# Substitutions in a minibinder against a RinA family phage transcriptional regulator

The target is a RinA family phage transcriptional regulator from Lachnospiraceae.

Target sequence: MTDEKLKYFFSIYKEMAAQLEIWQKSAGYKGETDMPVELQIMAKRLDIMNICLKTLNKGELFLFTSHVINHNTWDETSKQIEEKWGNWNSRSERTLKRIQRGALLKMVDLINKAGADKIFE

Starting binder sequence: SLELEHKLLLKVYDLLDDNGYEIDFSDPKYEKKVAIVRSAVQEYFGTLTPEEIAQKVIAEIKAQ

The predicted pose of the binder on its target:
């Protein structure tokens, strides 16, 4: 697993989650009982990604969710931090980028140490 | 102004990072460290440089 690859998967996190939810909600209507292999792989990827997100502190999680998962700009993410915690908790874009990279590298290390990187191939 | 004080705050945090005194959201002393930064910025705004303020914050953190 690389930081660029994991960041890509988090950038499409909501699309992956939505595809699974749509299949689950529609399976009863279509009489389908078996999830396609592609969706099974996607579900495993999301499970691992959710475990990784649980290791982030509240600041890391908020920032990573805003910028990477929700596609907010750095300016929008900075404003959301100020709205949530107040102006005295504000940080520069330089600092926000460093926090995001640290969070991403921590999650990459967890996946690689667990031998779970093959799921993202 | 509030804008100048806000820019000073951001610069002080960056200087803390540069000196190895990053204030992480997971820090068990987070609220105390932010209060130290707030007090230093409010007290010395307009009288000390950002670098001097950061050094006062570092000294106070070390004294804890």
């Amino acid at each position: 697993m690389t930081d660029e690859k994991l960041k890509y998967f988090f950038s499409i996190y909501k699309e992956m989650a939505a595809q699974l939810e749509i299949w689950q909600k529609s399976a009863g209507y279509k009489g389908e009982t078996d999830m396609p292999v592609e969706l099974q792989i996607m579900a495993k990827r999301l499970d691992i990604m959710n475990i990784c997100l649980k290791t982030l502190n509240k600041g890391e999680l908020f920032l990573f969710t805003s910028h990477v998962i929700n596609h907010n700009t750095w300016d929008e993410t900075s404003k959301q931090i100020e709205e949530k915690w107040g102006n005295w908790n504000s940080r520069s874009e330089r600092t926000l980028k460093r926090i995001q990279r640290g969070a991403l590298l921590k999650m990459v290390d967890l996946i690689n140490k667990a031998g779970a990187d093959k799921i993202f191939e | 102004s509030l804008e100048l004080e806000h820019k000073l705050l951001l610069k002080v945090y960056d200087l803390l990072d540069d000196n190895g005194y990053e204030i992480d959201f997971s820090d068990p002393k987070y609220e105390k460290k932010v209060a130290i930064v707030r007090s230093a910025v409010q007290e010395y705004f307009g009288t000390l440089t950002p670098e001097e303020i950061a050094q006062k914050v570092i000294a106070e953190i070390k004294a804890q």

All structures and binding effects described here are computed predictions, not experimental measurements.

## Round 1: E22->P/P50->A

In the starting binder, loop residue E22 forms a salt bridge with target R98, while P50 in helix 3 makes no lasting target contact. Does E22->P/P50->A lose or gain predicted affinity?

It does neither, so the starting design remains the incumbent. P22 only grazes target R98, and A50 stays off the interface. Binder D24 trades its hydrogen bond to target N57 for a salt bridge with R98, and binder F25 reaches target I99. The new bridge may compensate for the old.

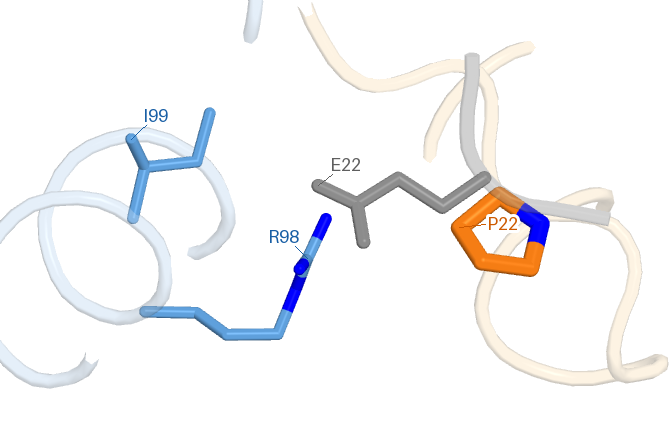
E22->P near target R98 and I99, with the old side chain gray, the new one orange and target residues blue. In every panel, a dashed line is a polar contact in that particular model; the text counts only contacts that most of the models share.

## Round 2: D14->L/R38->L

Binder D14, in helix 1, hydrogen-bonds to target S92 and T95 and meets R94 through packing and a backbone hydrogen bond. Binder R38, in helix 2, lies against target W88. With leucine at both positions, is the variant predicted to bind more tightly than the incumbent?

No, far less tightly, and it is discarded without yielding a reliable bound structure. Leucine cannot reproduce aspartate's side-chain hydrogen bonds, a plausible cause, though R38->L may contribute.

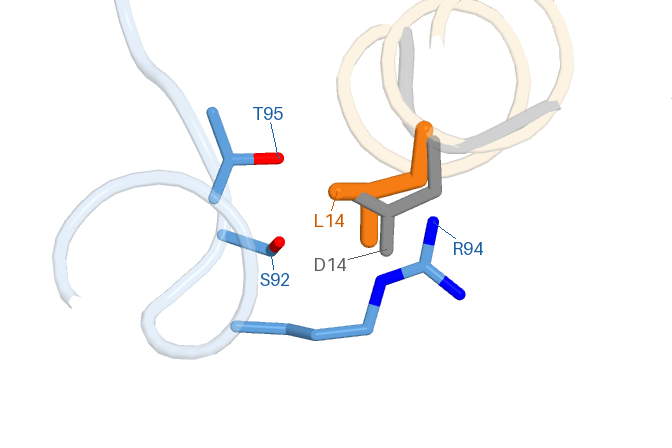
D14->L, laid onto the earlier design's pose, with target S92, R94 and T95.

## Round 3: E5->W/Y13->D

On binder helix 1, E5 just brushes target W88, while Y13 hydrogen-bonds to the W88 backbone and rests against target R91. Would E5->W/Y13->D count as affinity-maturing?

No, it sharply erodes predicted affinity, and the incumbent stays. The variant cannot be placed on the target with confidence. Aspartate probably lacks the reach and packing surface of tyrosine, but its effect cannot be separated from that of the bulky new tryptophan.

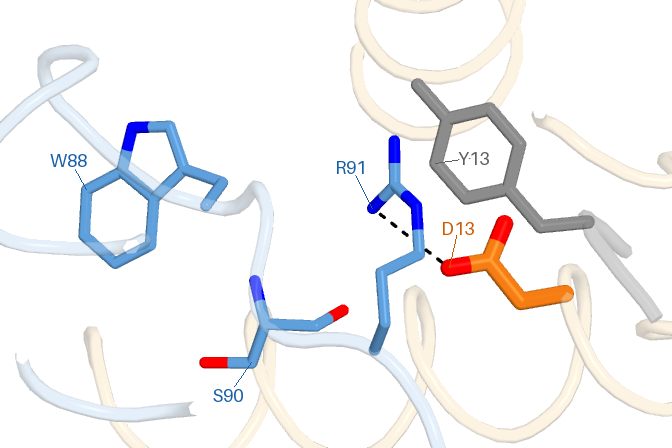
Y13->D with target W88, S90 and R91.

## Round 4: Y13->Q

Here binder Y13 changes alone, giving up the phenol group that spans target R91 and the W88 backbone. Is Y13->Q likely to harm binding?

Yes, the predicted harm is severe, and the substitution is dropped. No trustworthy complex emerges. Glutamine can also donate hydrogen bonds, so polarity alone seems insufficient. Tyrosine's rigid ring probably both packs and holds the donor in place.

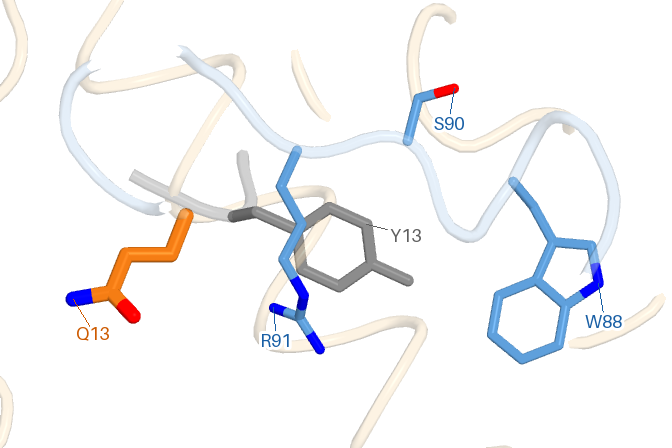
Y13->Q with target W88, S90 and R91.

## Round 5: H6->G

Binder H6, in helix 1, makes only glancing contact with target E82, N87 and S90. Does H6->G show enhanced affinity over the incumbent?

No, modelled affinity is greatly diminished, so histidine stays. G6 has no persistent target contact, and the salt bridge from binder E22 to target R98 disappears. These contacts hardly explain so large a drop. Glycine's flexibility may destabilize the helix that presents binder Y13 and D14.

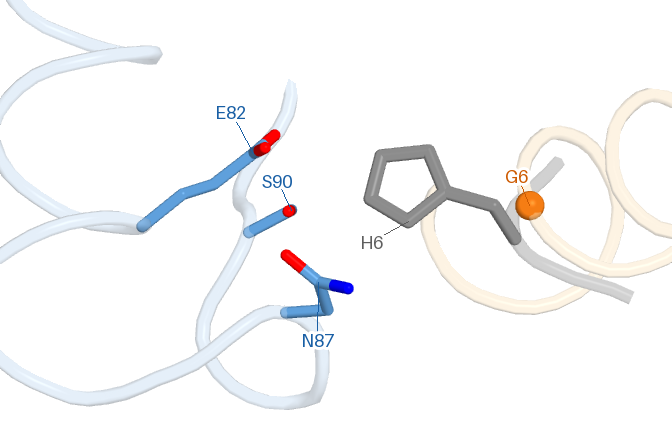
H6->G with target E82, N87 and S90.

## Round 6: E5->I/L9->M

Binder E5 and L9 lie a turn apart on helix 1, with E5 skimming target W88 and L9 packed against it. For binding, is E5->I/L9->M an upgrade or a downgrade?

It is a predicted upgrade and becomes the incumbent. I5 now sits against target W88, and M9 covers both N87 and W88. Elsewhere, binder D17 gains packing with target R98, while binder D24 loses its hydrogen bond to target N57. A nonpolar isoleucine and a flexible methionine probably enclose the tryptophan ring better, though neither can be credited alone.

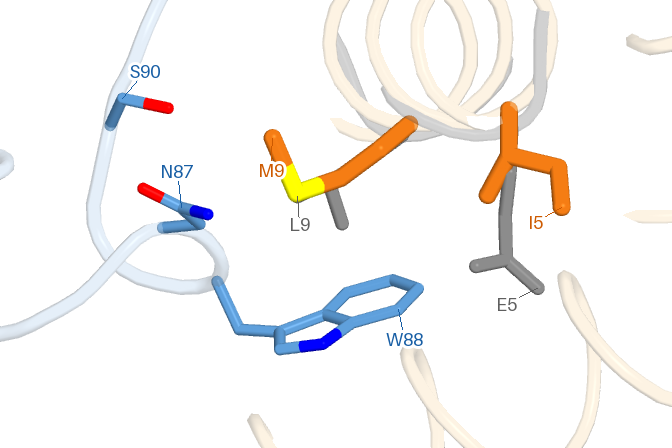
E5->I/L9->M with target N87, W88 and S90.

## Round 7: Y13->I/Y30->D

Binder Y13 engages target R91 and the W88 backbone, while Y30, in binder helix 2, packs against and hydrogen-bonds to target N89. Does Y13->I/Y30->D lose or gain affinity relative to the new incumbent?

It loses a great deal of predicted affinity and is set aside. Its position on the target is uncertain. Isoleucine has neither ring nor hydroxyl, which fits the sensitivity of position 13 in round 4, although Y30->D may add to the loss.

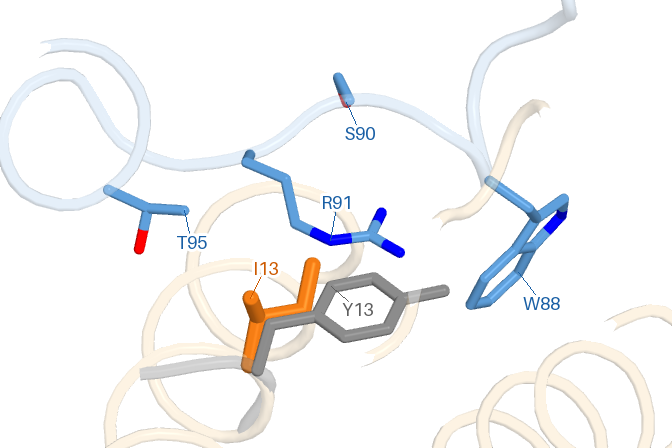
Y13->I, laid onto the earlier design's pose, with target W88, S90, R91 and T95.

## Round 8: Y13->F

Phenylalanine keeps the ring that binder Y13 lays against target R91 and omits the hydroxyl that bonds to the W88 backbone. Is Y13->F expected to bind more tightly than the incumbent?

No, much less tightly, so tyrosine is retained. F13 still meets target R91, and binder Y30 gains a hydrogen bond to that arginine, but the bond to W88 is gone. Also lost are binder L10's packing with target S90, binder D14's salt bridge with target R94 and binder I23's backbone hydrogen bond with target R91. The hydroxyl appears to keep the surrounding interface aligned.

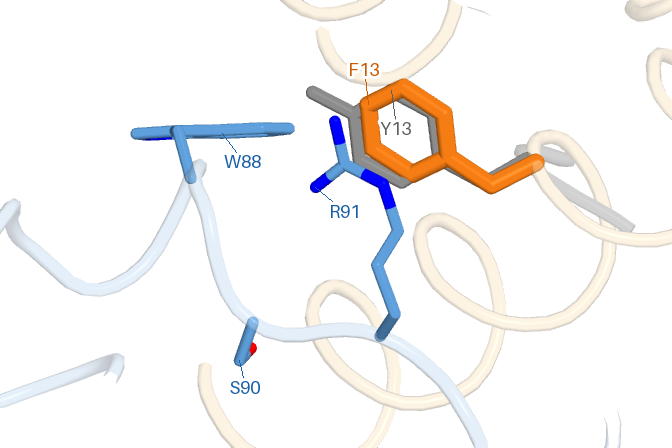
Y13->F with target W88, S90 and R91.

## Round 9: D14->W/D18->Q

Binder D14 and D18, both on helix 1, form salt bridges with target R94, and D14 also hydrogen-bonds to target S92 and T95. Would D14->W/D18->Q mature affinity?

No, computed affinity erodes badly, and both aspartates stay. No dependable binding arrangement is found. Removing the negative charges beside target R94 while forcing a large ring into a polar site is the likely problem, though each substitution's share is unknown.

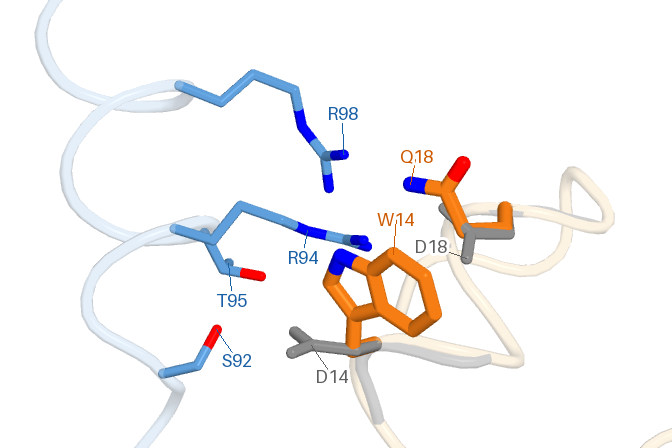
D14->W/D18->Q, laid onto the earlier design's pose, with target S92, R94, T95 and R98.

## Round 10: M9->Y/R38->Y

Binder M9 touches target N87 and W88 from helix 1, and binder R38 meets W88 from helix 2. Is M9->Y/R38->Y likely to be harmful to binding?

Yes, it is predicted to be very harmful and is not kept. The tyrosines keep their predecessors' partners, but binder I5 and V34 lose contact with target W88, and binder D17 stops packing against target R98. A salt bridge from binder D24 to R98 and contact between binder F25 and target I99 do not compensate. The rigid rings may crowd their neighbors away from the tryptophan.

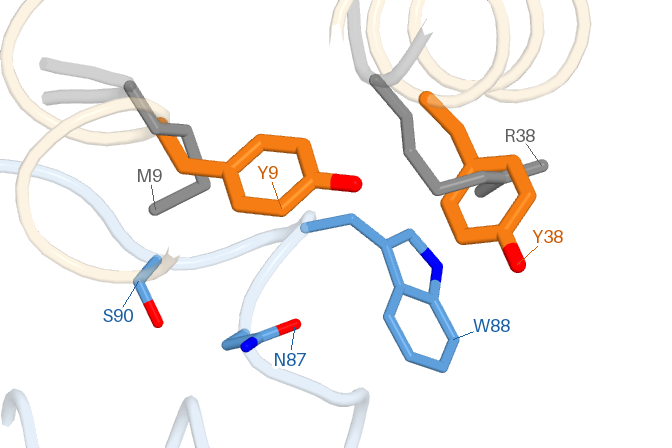
M9->Y/R38->Y with target N87, W88 and S90.

## Round 11: H6->K/D14->W

In the incumbent, H6 hydrogen-bonds to target E82, and D14 ties together target S92, R94 and T95. Does H6->K/D14->W show enhanced affinity?

No, predicted affinity is much diminished, and the incumbent stands. The variant has no convincing placement on the target. Every variant lacking D14 has behaved this way, which points to the loss of its polar network, but each also carries a second substitution.

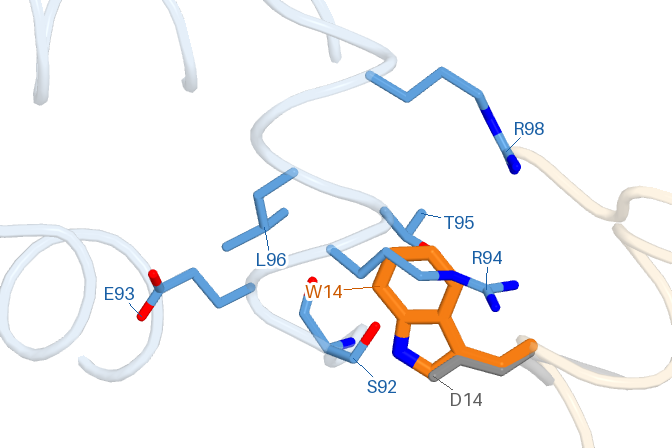
D14->W, laid onto the earlier design's pose, with target residues including S92, R94, T95 and R98.

## Round 12: Q42->F

Binder Q42, in helix 2, lies alongside target W88. For binding, is Q42->F an upgrade or a downgrade?

It is a predicted downgrade, so glutamine remains. F42 still packs against target W88 and no other contact changes, leaving the loss unexplained. As in round 10, an added aromatic ring may fit this space poorly.

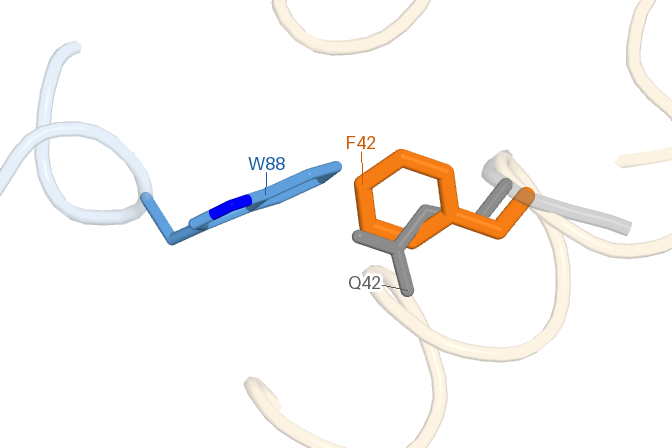
Q42->F with target W88.

## Round 13: P50->A

Binder P50 sits in helix 3 without any sustained target contact. Made alone, does P50->A lose or gain affinity?

It gains predicted affinity, and the variant becomes the incumbent. A50 also stays clear of the target, while packing lapses between binder D17 and target R98 and between binder S26 and target N57. The contacts do not explain the gain. Alanine may suit the helix better, although no net benefit appeared alongside E22->P in round 1.

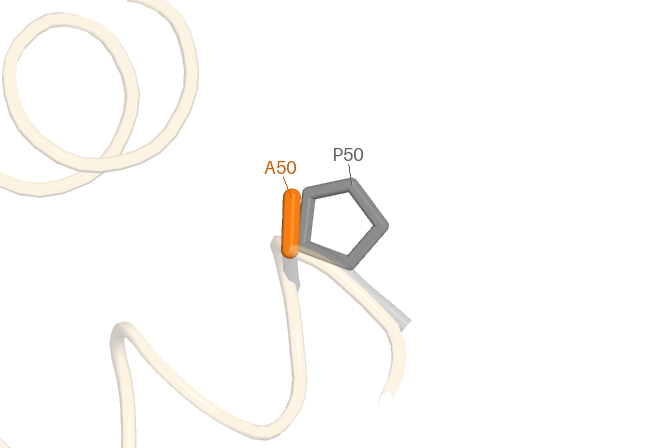
P50->A, with no target residue close enough to be drawn.

## Round 14: L2->A

Binder L2, near the start of helix 1, has no regular partner on the target. Is L2->A predicted to bind more tightly than the incumbent?

No, about as tightly, and it is not carried forward. A2 likewise makes no lasting contact. Both residues favor helices, so this position probably tolerates either.

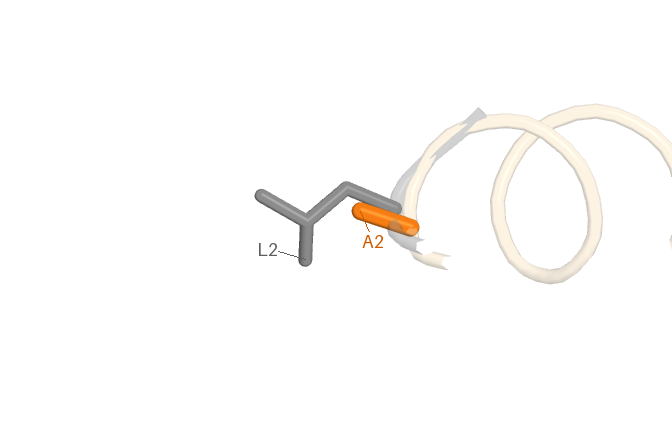
L2->A, with no target residue close enough to be drawn.

## Round 15: E22->P/Y30->E

Binder E22 forms a salt bridge from the loop to target R98, and binder Y30 packs against and hydrogen-bonds to target N89. Would E22->P/Y30->E be considered affinity-maturing?

Yes, it improves modelled affinity, and both substitutions join the incumbent. Neither new residue holds a target contact. Instead, binder F25 leaves target K58 and gains I81 and N89, while binder D17 packs against target R98 again. Hydrogen bonds from binder H6 to target E82 and from binder D17 to target T95 disappear.

Proline may stiffen the loop, and removing the tyrosine may give F25 room beside N89. Neither substitution was tested alone, so the gain belongs to the pair.

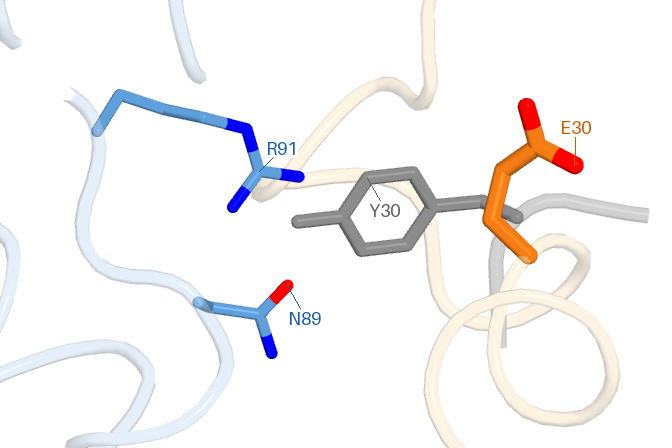
Y30->E with target N89 and R91.

## Round 16: F25->P

Binder loop residue F25 now nestles among target G59, I81, W85, N89 and R91. Is F25->P likely to harm binding?

Yes, the expected harm is large, and the variant is rejected. Its bound structure cannot be modelled reliably. Proline is probably too small to fill this largely nonpolar site, and its constrained backbone may distort the loop.

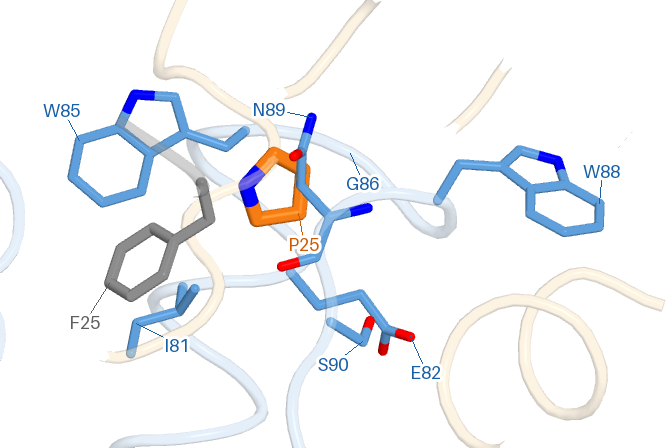
F25->P, laid onto the earlier design's pose, with target residues including I81, W85 and N89.

## Round 17: F25->L/S26->Q

Next to binder F25 and its site around target I81 and W85, binder S26 touches target K58 and W85 and hydrogen-bonds to the G59 backbone. Does F25->L/S26->Q show enhanced affinity over the incumbent?

No, predicted affinity is strongly diminished, and the incumbent holds. L25 keeps target G59, I81, W85 and N89 but misses R91. Q26 keeps target W85 and hydrogen-bonds to N89, giving up K58 and G59. Binder H6 and D17 recover their bonds to target E82 and T95 respectively, while binder V34 leaves target W88. The site seems to prefer a broad ring beside a small polar residue, though either substitution could dominate the loss.

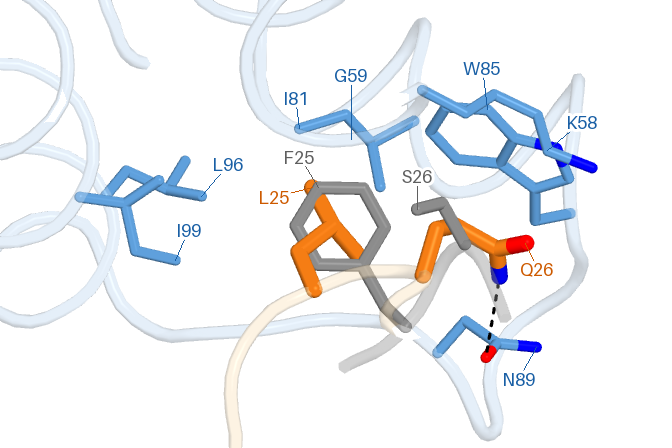
F25->L/S26->Q with target residues including K58, G59, I81, W85 and N89.

## The final design

The best design is the incumbent from round 15, carrying E5->I/L9->M/E22->P/Y30->E/P50->A. It is predicted to bind far better than the starting design, with a confidently modelled interface.

Final binder sequence: SLELIHKLMLKVYDLLDDNGYPIDFSDPKEEKKVAIVRSAVQEYFGTLTAEEIAQKVIAEIKAQ

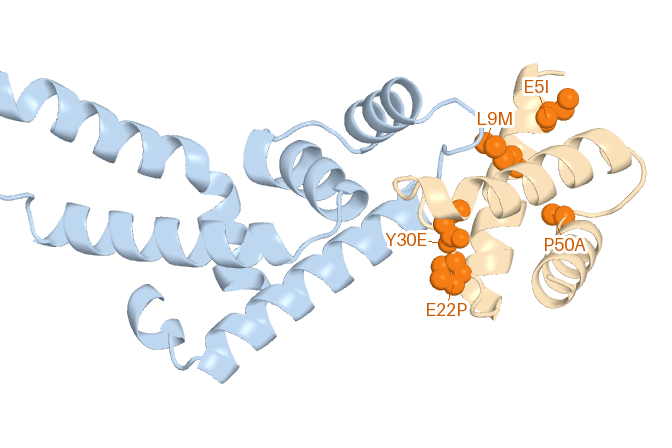
The whole final complex, with the target pale blue, the binder pale orange and side chains that differ from the start as orange spheres.

## What this target wants from a binder

The predictions favor a snug, largely nonpolar enclosure for target W88, built from binder I5, M9, V34 and V41 together with the long side chains of R38 and Q42. Variants that add aromatic rings here all fare worse, although only Q42->F tests one alone.

On binder helix 1, they favor tyrosine at position 13, with its ring against target R91 and its hydroxyl bonded to the W88 backbone. Even phenylalanine falls well short. Binder L10 adds nonpolar packing along target S90 to S92. Acidic side chains appear to suit the adjoining polar, positively charged patch, where binder D14 bonds to target S92 and T95, binder D17 pairs with target R98, and binder D18 pairs with target R94.

In the binder loop, they favor phenylalanine at 25 among target I81, W85, N89 and R91, a small hydrogen-bonding serine at 26 beside target G59, and an I23 backbone that can reach target R91. Outside the direct contacts, binder A50 and the P22/E30 pair improve predicted binding, possibly by shaping the scaffold.

The predictions argue against glycine at binder position 6, replacing Y13, hydrophobic residues at 14, smaller side chains at 25 and extra aromatic bulk around target W88.